# Substitutions in a minibinder against Neisseria RodA

Target, rod shape-determining protein RodA from Neisseria (possibly a single domain of it): MLIEENTATAATAITAYHQGVIEAGGEMWTQPIVLKSDTITLMADKKPLELHTGDFFQTASDEVLPEVIIVGTGAKQEFIHPKIIAEAASRGVGLECMNTASACRTLVLLQGEGRSVWAWLWP

Starting minibinder, 87 residues: MSPEEREKMRKYRRGQRILIPLLERILEIAPESIDFLASIKNRVENYGRRAFEFFAPNFFDLLRLKFKDNPEIMRLINEARREVLGQ

Predicted starting complex, target first:
């Protein structure tokens, strides 16, 4: 799947996704990545089902929290535990889990509207 | 309110009028799924007009995945999905 952007490049802009490869920030990523604000970093060695609240929210962080967090679980959609979603909501943060193709499309749309969004993406 | 914002509100209200009763009907058939259904209901209501249109397809995908083995529930989901998403 190709995702095209009409505007100036952003440091976290997703420009394409094929199963196993995410094109973002002018780079090609074959390992899981985290997109926060203006940065893309490699994710710790974890699988989507191993995520917990501490993976998203650091205890002593001064970071401004996003409106929503998107988790792209790879080629197949997986469930995330409802407790984790509820704990994000208690911080005013929506958390949605979907396959990575859907995550990339949703992320591009939210970013295009200027929404504050973070993403955890498995290629 | 801009025309774009008016359309987002219209989509949200229509989606809510269809999706919330769907969740309640599914709960009647599968009461053991109450935590899963409540989570979706809360997200539909809390995302509101800000983000509903971006996540509505995913809510139906999650419902279809959860209830894939229940033909009665799947029919209800697919009917509602068609009305909300036009598919």
């Amino acid at each position: 799947m190709l995702i095209e952007e009409n505007t100036a490049t952003a440091a976290t802009a997703i420009t394409a996704y094929h199963q196993g490869v995410i094109e973002a920030g002018g780079e090609m990523w074959t390992q899981p990545i985290v997109l926060k604000s203006d940065t893309i970093t490699l994710m710790a060695d974890k699988k989507p089902l191993e995520l917990h609240t501490g993976d998203f929210f650091q205890t002593a962080s001064d970071e401004v929290l996003p409106e929503v967090i998107i988790v792209g679980t790879g080629a197949k959609q997986e469930f995330i535990h409802p407790k984790i979603i509820a704990e994000a909501a208690s911080r005013g943060v929506g958390l949605e889990c979907m396959n990575t193709a859907s995550a990339c499309r949703t992320l591009v749309l939210l970013q295009g509207e200027g929404r504050s969004v973070w993403a955890w993406l498995w290629p | 309110m801009s025309p774009e914002e008016r359309e987002k509100m219209r989509k949200y209200r229509r989606g809510q009028r269809i999706l919330i009763p769907l969740l309640e009907r599914i709960l009647e058939i599968a009461p053991e799924s109450i935590d899963f259904l409540a989570s979706i209901k809360n997200r539909v209501e809390n995302y509101g007009r800000r983000a509903f249109e971006f996540f509505a397809p995913n809510f139906f995908d999650l419902l279809r995945l959860k209830f894939k083995d229940n033909p009665e529930i799947m029919r209800l989901i697919n009917e509602a999905r068609r009305e909300v998403l036009g598919q």

All structures and outcomes described here were computed, and none was measured.

The site spanned target strands bearing V68, E96 and M98, with Q77, F79 and I85 on one flank and L109, L110, E113 and R115 on the other. The binder faced it mainly with helices 2 and 3 and the loop between them. Each candidate carried one substitution and was compared with the best design so far, from which it was made.

## The contact faces of helices 2 and 3

The L65K variant showed poorer predicted binding than the starting design. In binder helix 3, L65 had rested against the ring of target F79, whereas the lysine variant could not be placed reliably on the target. A flexible, charged side chain was probably a poor replacement in this nonpolar contact.

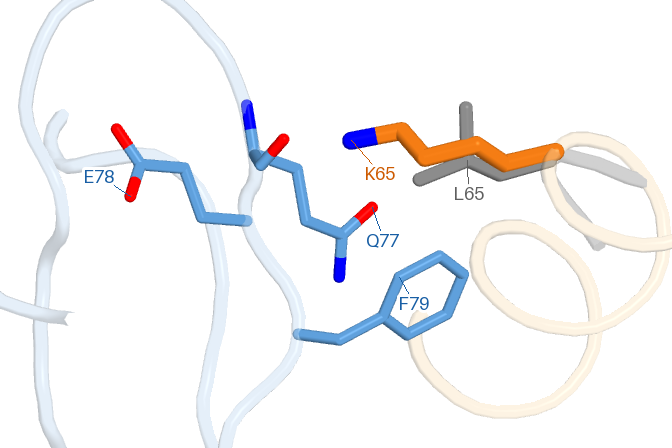
L65K, overlaid on the earlier design's pose, with the old side chain in gray, the new one in orange and target Q77, E78 and F79 in blue. In every panel, a dashed line is a polar contact in that particular model; the description keeps to bonds found in a majority of the models.

For R43M, predicted affinity was lower than that of the best design so far. R43, in binder helix 2, had packed against target I85 and formed a salt bridge with target E96. The candidate had no dependable binding geometry. Methionine can mimic the nonpolar stem of arginine but not its charge, which suggested that the salt bridge mattered.

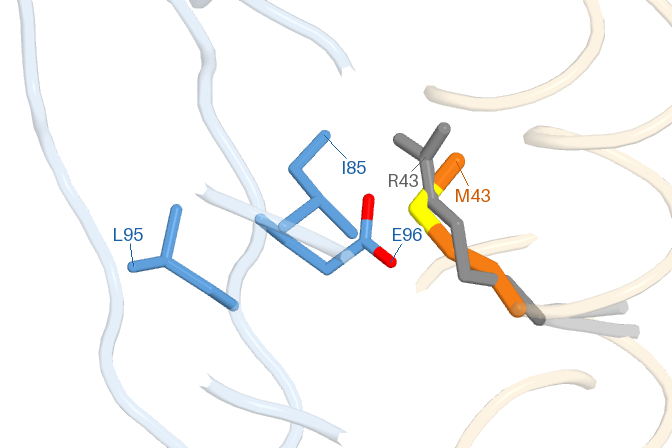
R43M, overlaid on the earlier pose, with target I85, L95 and E96.

The F54R variant's modelled grip on the target was looser than before. F54 of binder helix 3 had lain against target L109, L110 and E113, and with arginine the binding mode became uncertain. Although arginine could in principle pair with E113, placing its charge beside the leucines was probably costly.

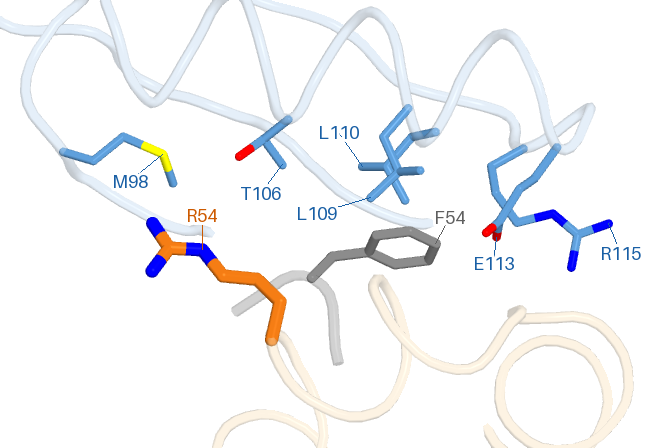
F54R with target M98, T106, L109, L110, E113 and R115.

N58Y gave poorer computed binding. In the middle of binder helix 3, N58 had hydrogen-bonded to target Q77 and the backbone of C97 while touching M98. No convincing complex emerged with tyrosine, whose much larger ring was unlikely to reproduce the close polar fit of the amide.

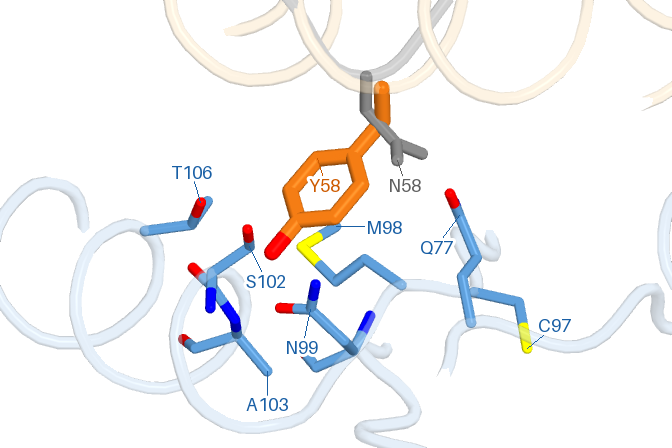
N58Y, overlaid on the earlier pose, with target residues including Q77, C97, M98 and T106.

With L65V, expected affinity fell below that of the best design so far. Binder L65 had reached target F79, but the valine candidate's position on the target was unresolved. Since valine is nonpolar yet shorter, this result and L65K together suggested that the contact needed reach as well as hydrophobicity.

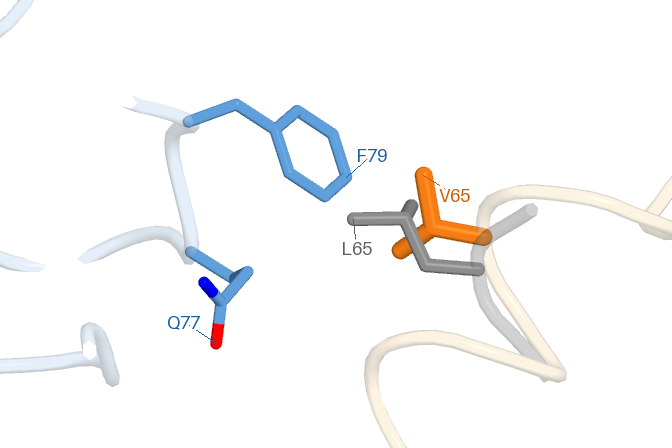
L65V with target Q77 and F79.

The F55H variant was predicted to hold the target more loosely. F55, in binder helix 3, had sat among target V68, E96, M98 and T106. The variant yielded no trustworthy arrangement, but a smaller, more polar ring would plausibly fill this largely nonpolar patch less well and be harder to strip of water.

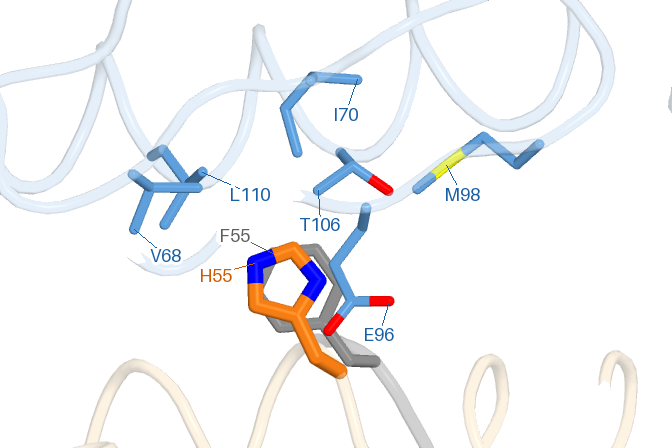
F55H with target V68, I70, E96, M98, T106 and L110.

The R43V variant showed weaker modelled binding. Where binder R43 had spanned target I85 and E96, no contacts could be assigned with confidence. Valine lacks both the charge for the salt bridge and the length of arginine, and its branched side chain also tends to suit helices poorly.

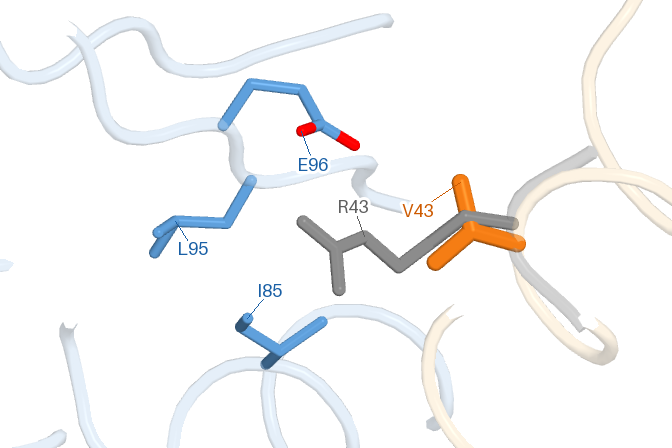
R43V, overlaid on the earlier pose, with target I85, L95 and E96.

For E53D, computed affinity was lower than for the best design so far. E53 of binder helix 3 had lain near the like charge of target E113. Aspartate kept that charge on a shorter side chain, and the candidate had no well-defined placement. The contacts did not explain this loss.

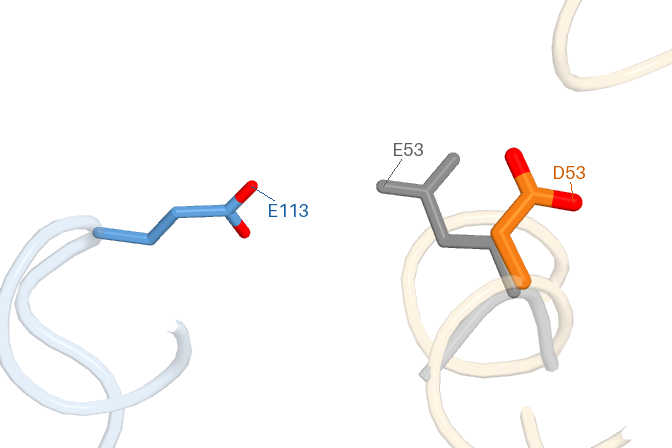
E53D with target E113.

R43W loosened the predicted grip. The binding mode was again uncertain without the contacts of binder R43 to target I85 and E96. Tryptophan offers ample surface but no charge, so the losses with methionine, valine and tryptophan pointed to the missing salt bridge as a likely common cause. The starting design remained the best design so far.

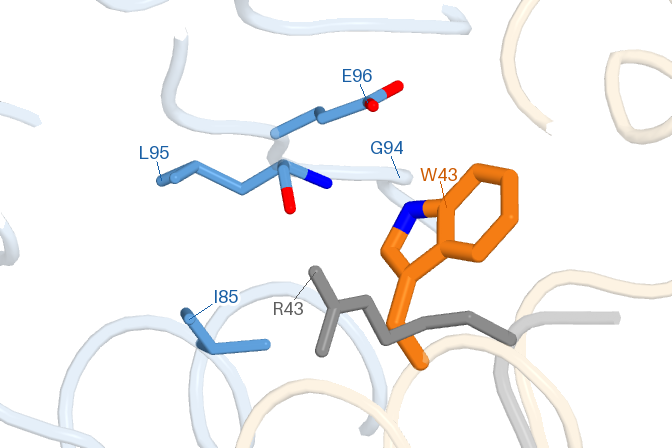
R43W with target I85, G94, L95 and E96.

## The loop and helix 3 opposite the target's charged residues

The G48D variant showed far better predicted binding and was carried forward. G48, in the binder loop before helix 3, had made no consistent contact. D48 formed a salt bridge with target R115, despite lying near the like charge of target E67.

Other contacts shifted too. Binder R50 exchanged its backbone hydrogen bond to target R115 for a salt bridge with target E113, binder K8 lost its own bridge to E113, and binder E53 no longer sat close to that acid. The gain probably reflected better charge pairing across this whole edge, and replacing glycine may also have steadied the loop.

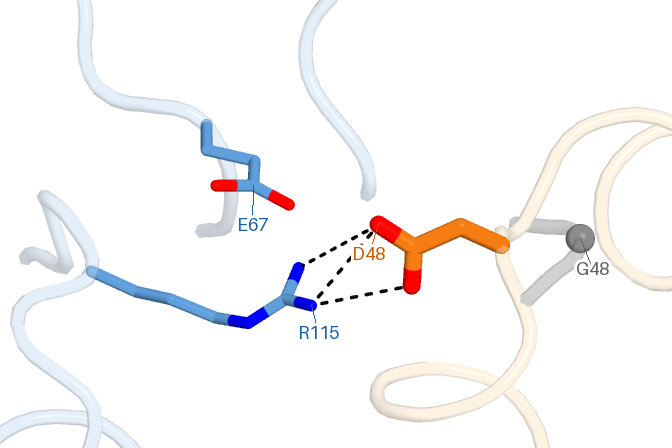
G48D with target E67 and R115.

With F59W, predicted affinity was higher than that of the G48D design. F59 of binder helix 3 had only grazed target E96, whereas W59 packed against it and formed a hydrogen bond. Binder R43 also gained packing against E96 and a hydrogen bond to the backbone of target L95. The indole NH, a donor that phenylalanine lacks, was the likely advantage beside a carboxylate. The best design so far now carried G48D and F59W.

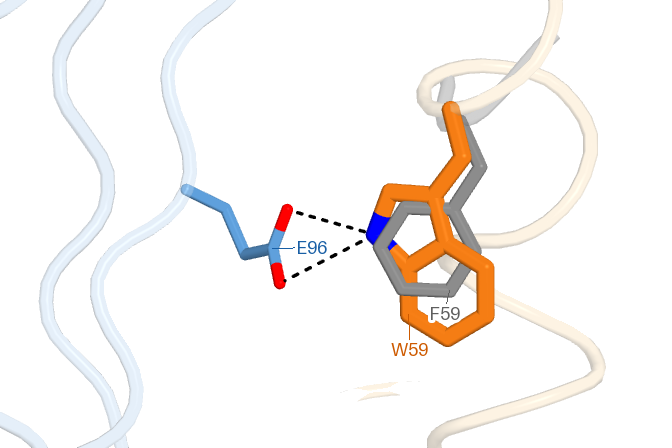
F59W with target E96.

The D48Q variant's computed grip was far looser than before. Binder D48 had paired with target R115, and the glutamine candidate settled into no reliable position. Glutamine can form hydrogen bonds but is neutral and longer. Since glycine had also fared far worse than aspartate, the negative charge seemed more important than simply having a side chain here.

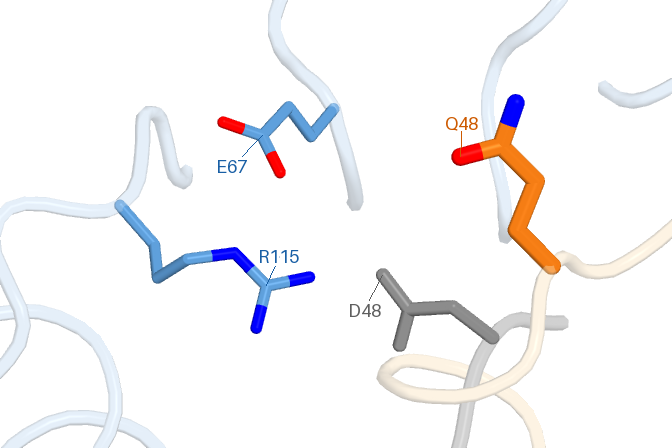
D48Q with target E67 and R115.

R50Y showed far poorer modelled binding. At the start of binder helix 3, R50 had formed a salt bridge with target E113, while Y50 merely brushed target R115. The aromatic ring apparently offered little in return for the lost ion pair.

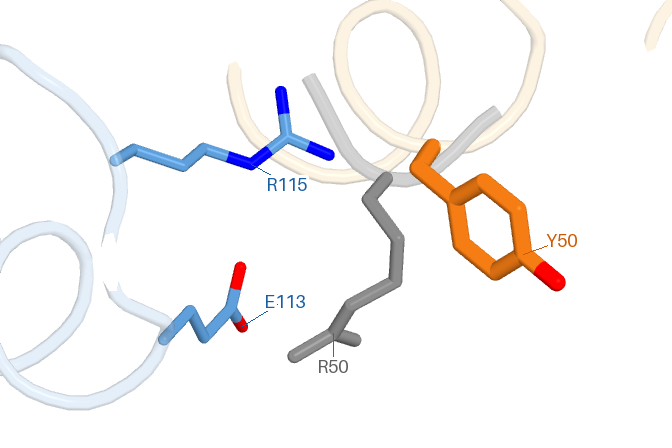
R50Y with target E113 and R115.

## The two flanks of the site

For D35E, predicted affinity was similar to that of the best design so far, and the substitution was not retained. Either acid at this position in binder helix 2 packed against target P82, which suggested that the extra methylene mattered little. Elsewhere, binder L65 lost a contact with target Q77 at no evident net cost.

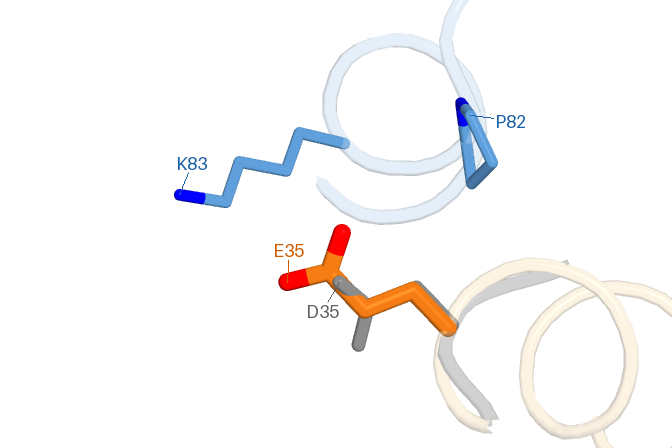
D35E with target P82 and K83.

The R50D variant was expected to grip the target far more loosely. The salt bridge from binder R50 to target E113 disappeared, and D50 made only glancing contact with target R115. An acid here evidently could not act as binder D48 did, and it may have been repelled by E113. Together with R50Y, this argued for a long, positively charged side chain.

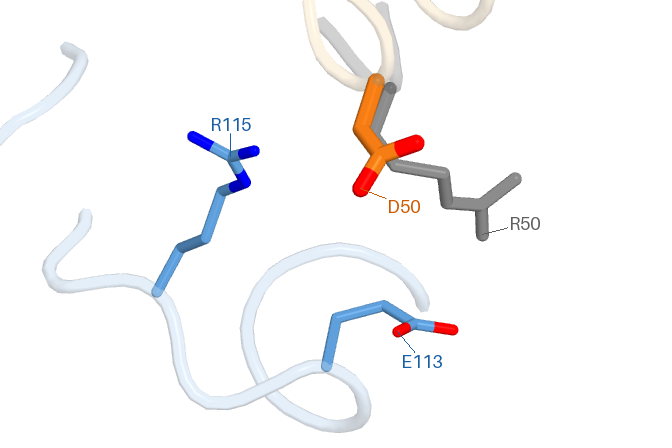
R50D with target E113 and R115.

## The middle of helix 3

The F54V variant showed far better computed binding, and the substitution was kept alongside G48D and F59W. Binder F54 had spread over target L109, L110 and E113, whereas V54 touched only L110. This smaller footprint did not itself explain the gain. One possibility was that valine relieved crowding near the pairing of binder R50 with target E113 while preserving a nonpolar contact. Arginine, tried in the starting design, had been neither compact nor nonpolar.

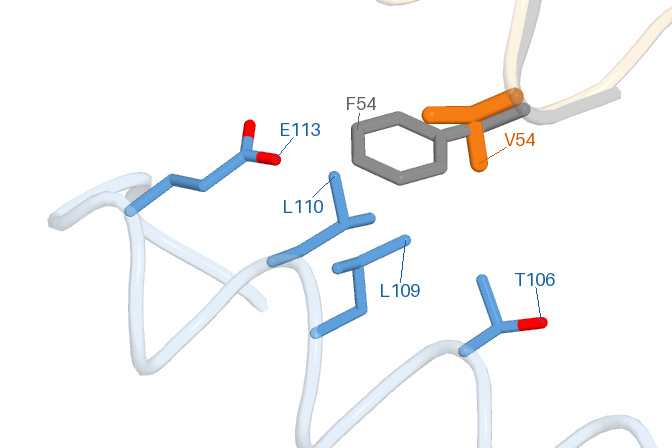
F54V with target T106, L109, L110 and E113.

With N58T, modelled affinity was far lower than that of the best design so far. Binder T58 still touched target M98 but lacked the hydrogen bonds that N58 had made to target Q77 and the C97 backbone. Threonine was probably too short to reach those partners. As the larger tyrosine had also lost ground, the position appeared to depend on the length and geometry of the asparagine amide.

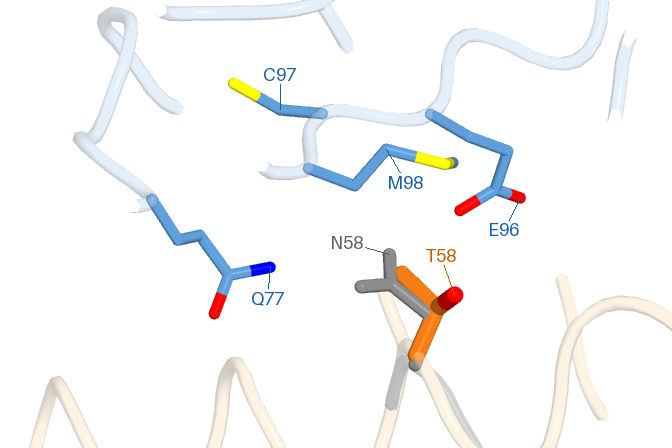
N58T with target Q77, E96, C97 and M98.

The W59K variant's predicted hold on the target was much looser than before. Binder W59 had donated a hydrogen bond to target E96, and with lysine no credible complex was obtained. Opposite charge alone was therefore not enough. The rigid ring may have positioned its donor better, and a lysine may have competed with binder R43 for the same acid.

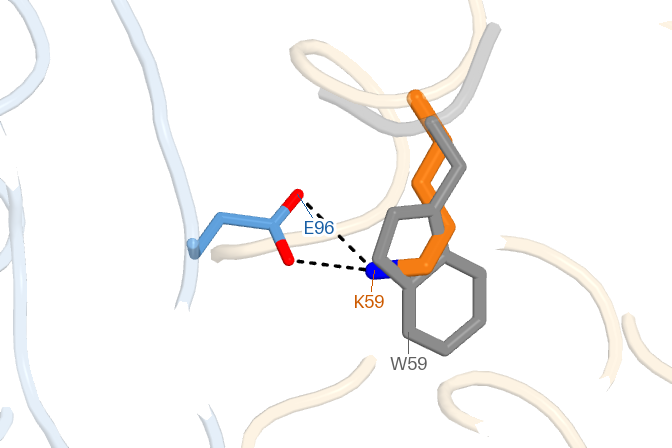
W59K with target E96.

## The complete interface

The best design overall combined G48D, F54V and F59W. It had a confidently modelled interface and was predicted to bind far better than the starting design.

Final sequence: MSPEEREKMRKYRRGQRILIPLLERILEIAPESIDFLASIKNRVENYDRRAFEVFAPNWFDLLRLKFKDNPEIMRLINEARREVLGQ

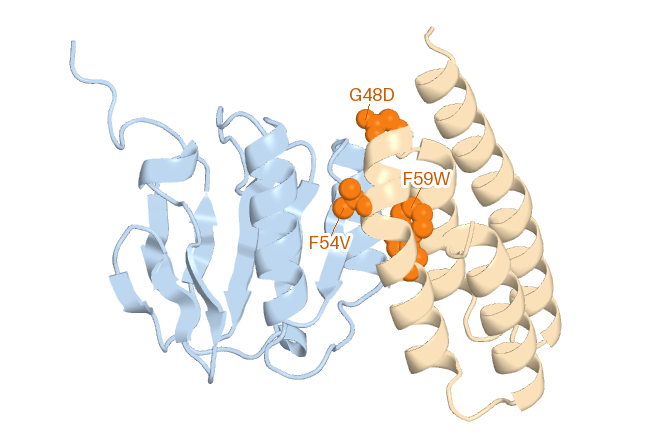
The whole final complex, with the target in pale blue, the binder in pale orange and the side chains changed by G48D, F54V and F59W as orange spheres.

At the centre of the site, the predictions favor a binder that surrounds target E96 with complementary groups: a salt bridge from R43 and hydrogen bonds from the aromatic residues Y47 and W59. They also favor side chains that reach the target backbone, as binder R43 did at L95 and N58 at C97, with N58 also bonding to Q77. Beside these, a nonpolar ring at binder position 55 suits the patch formed by target V68, I70, M98, T106 and L110, while position 54 does best with a compact nonpolar residue against L110.

On the charged flank, the predictions favor an acid at binder position 48 for target R115 and an arginine at position 50 for target E113. On the other flank, binder F36, L62, L65 and K66 cover target F79, with leucine preferred at 65, and position 35 accepts either acid against target P82.

The binder changes predicted to be unfavorable are removing the charge at 43, 48 or 50, reversing it at 50, placing a positive charge at 54, 59 or 65, shortening the side chain at 53 or 65, making the ring at 55 more polar, and replacing the amide at 58 with a bulkier or shorter group.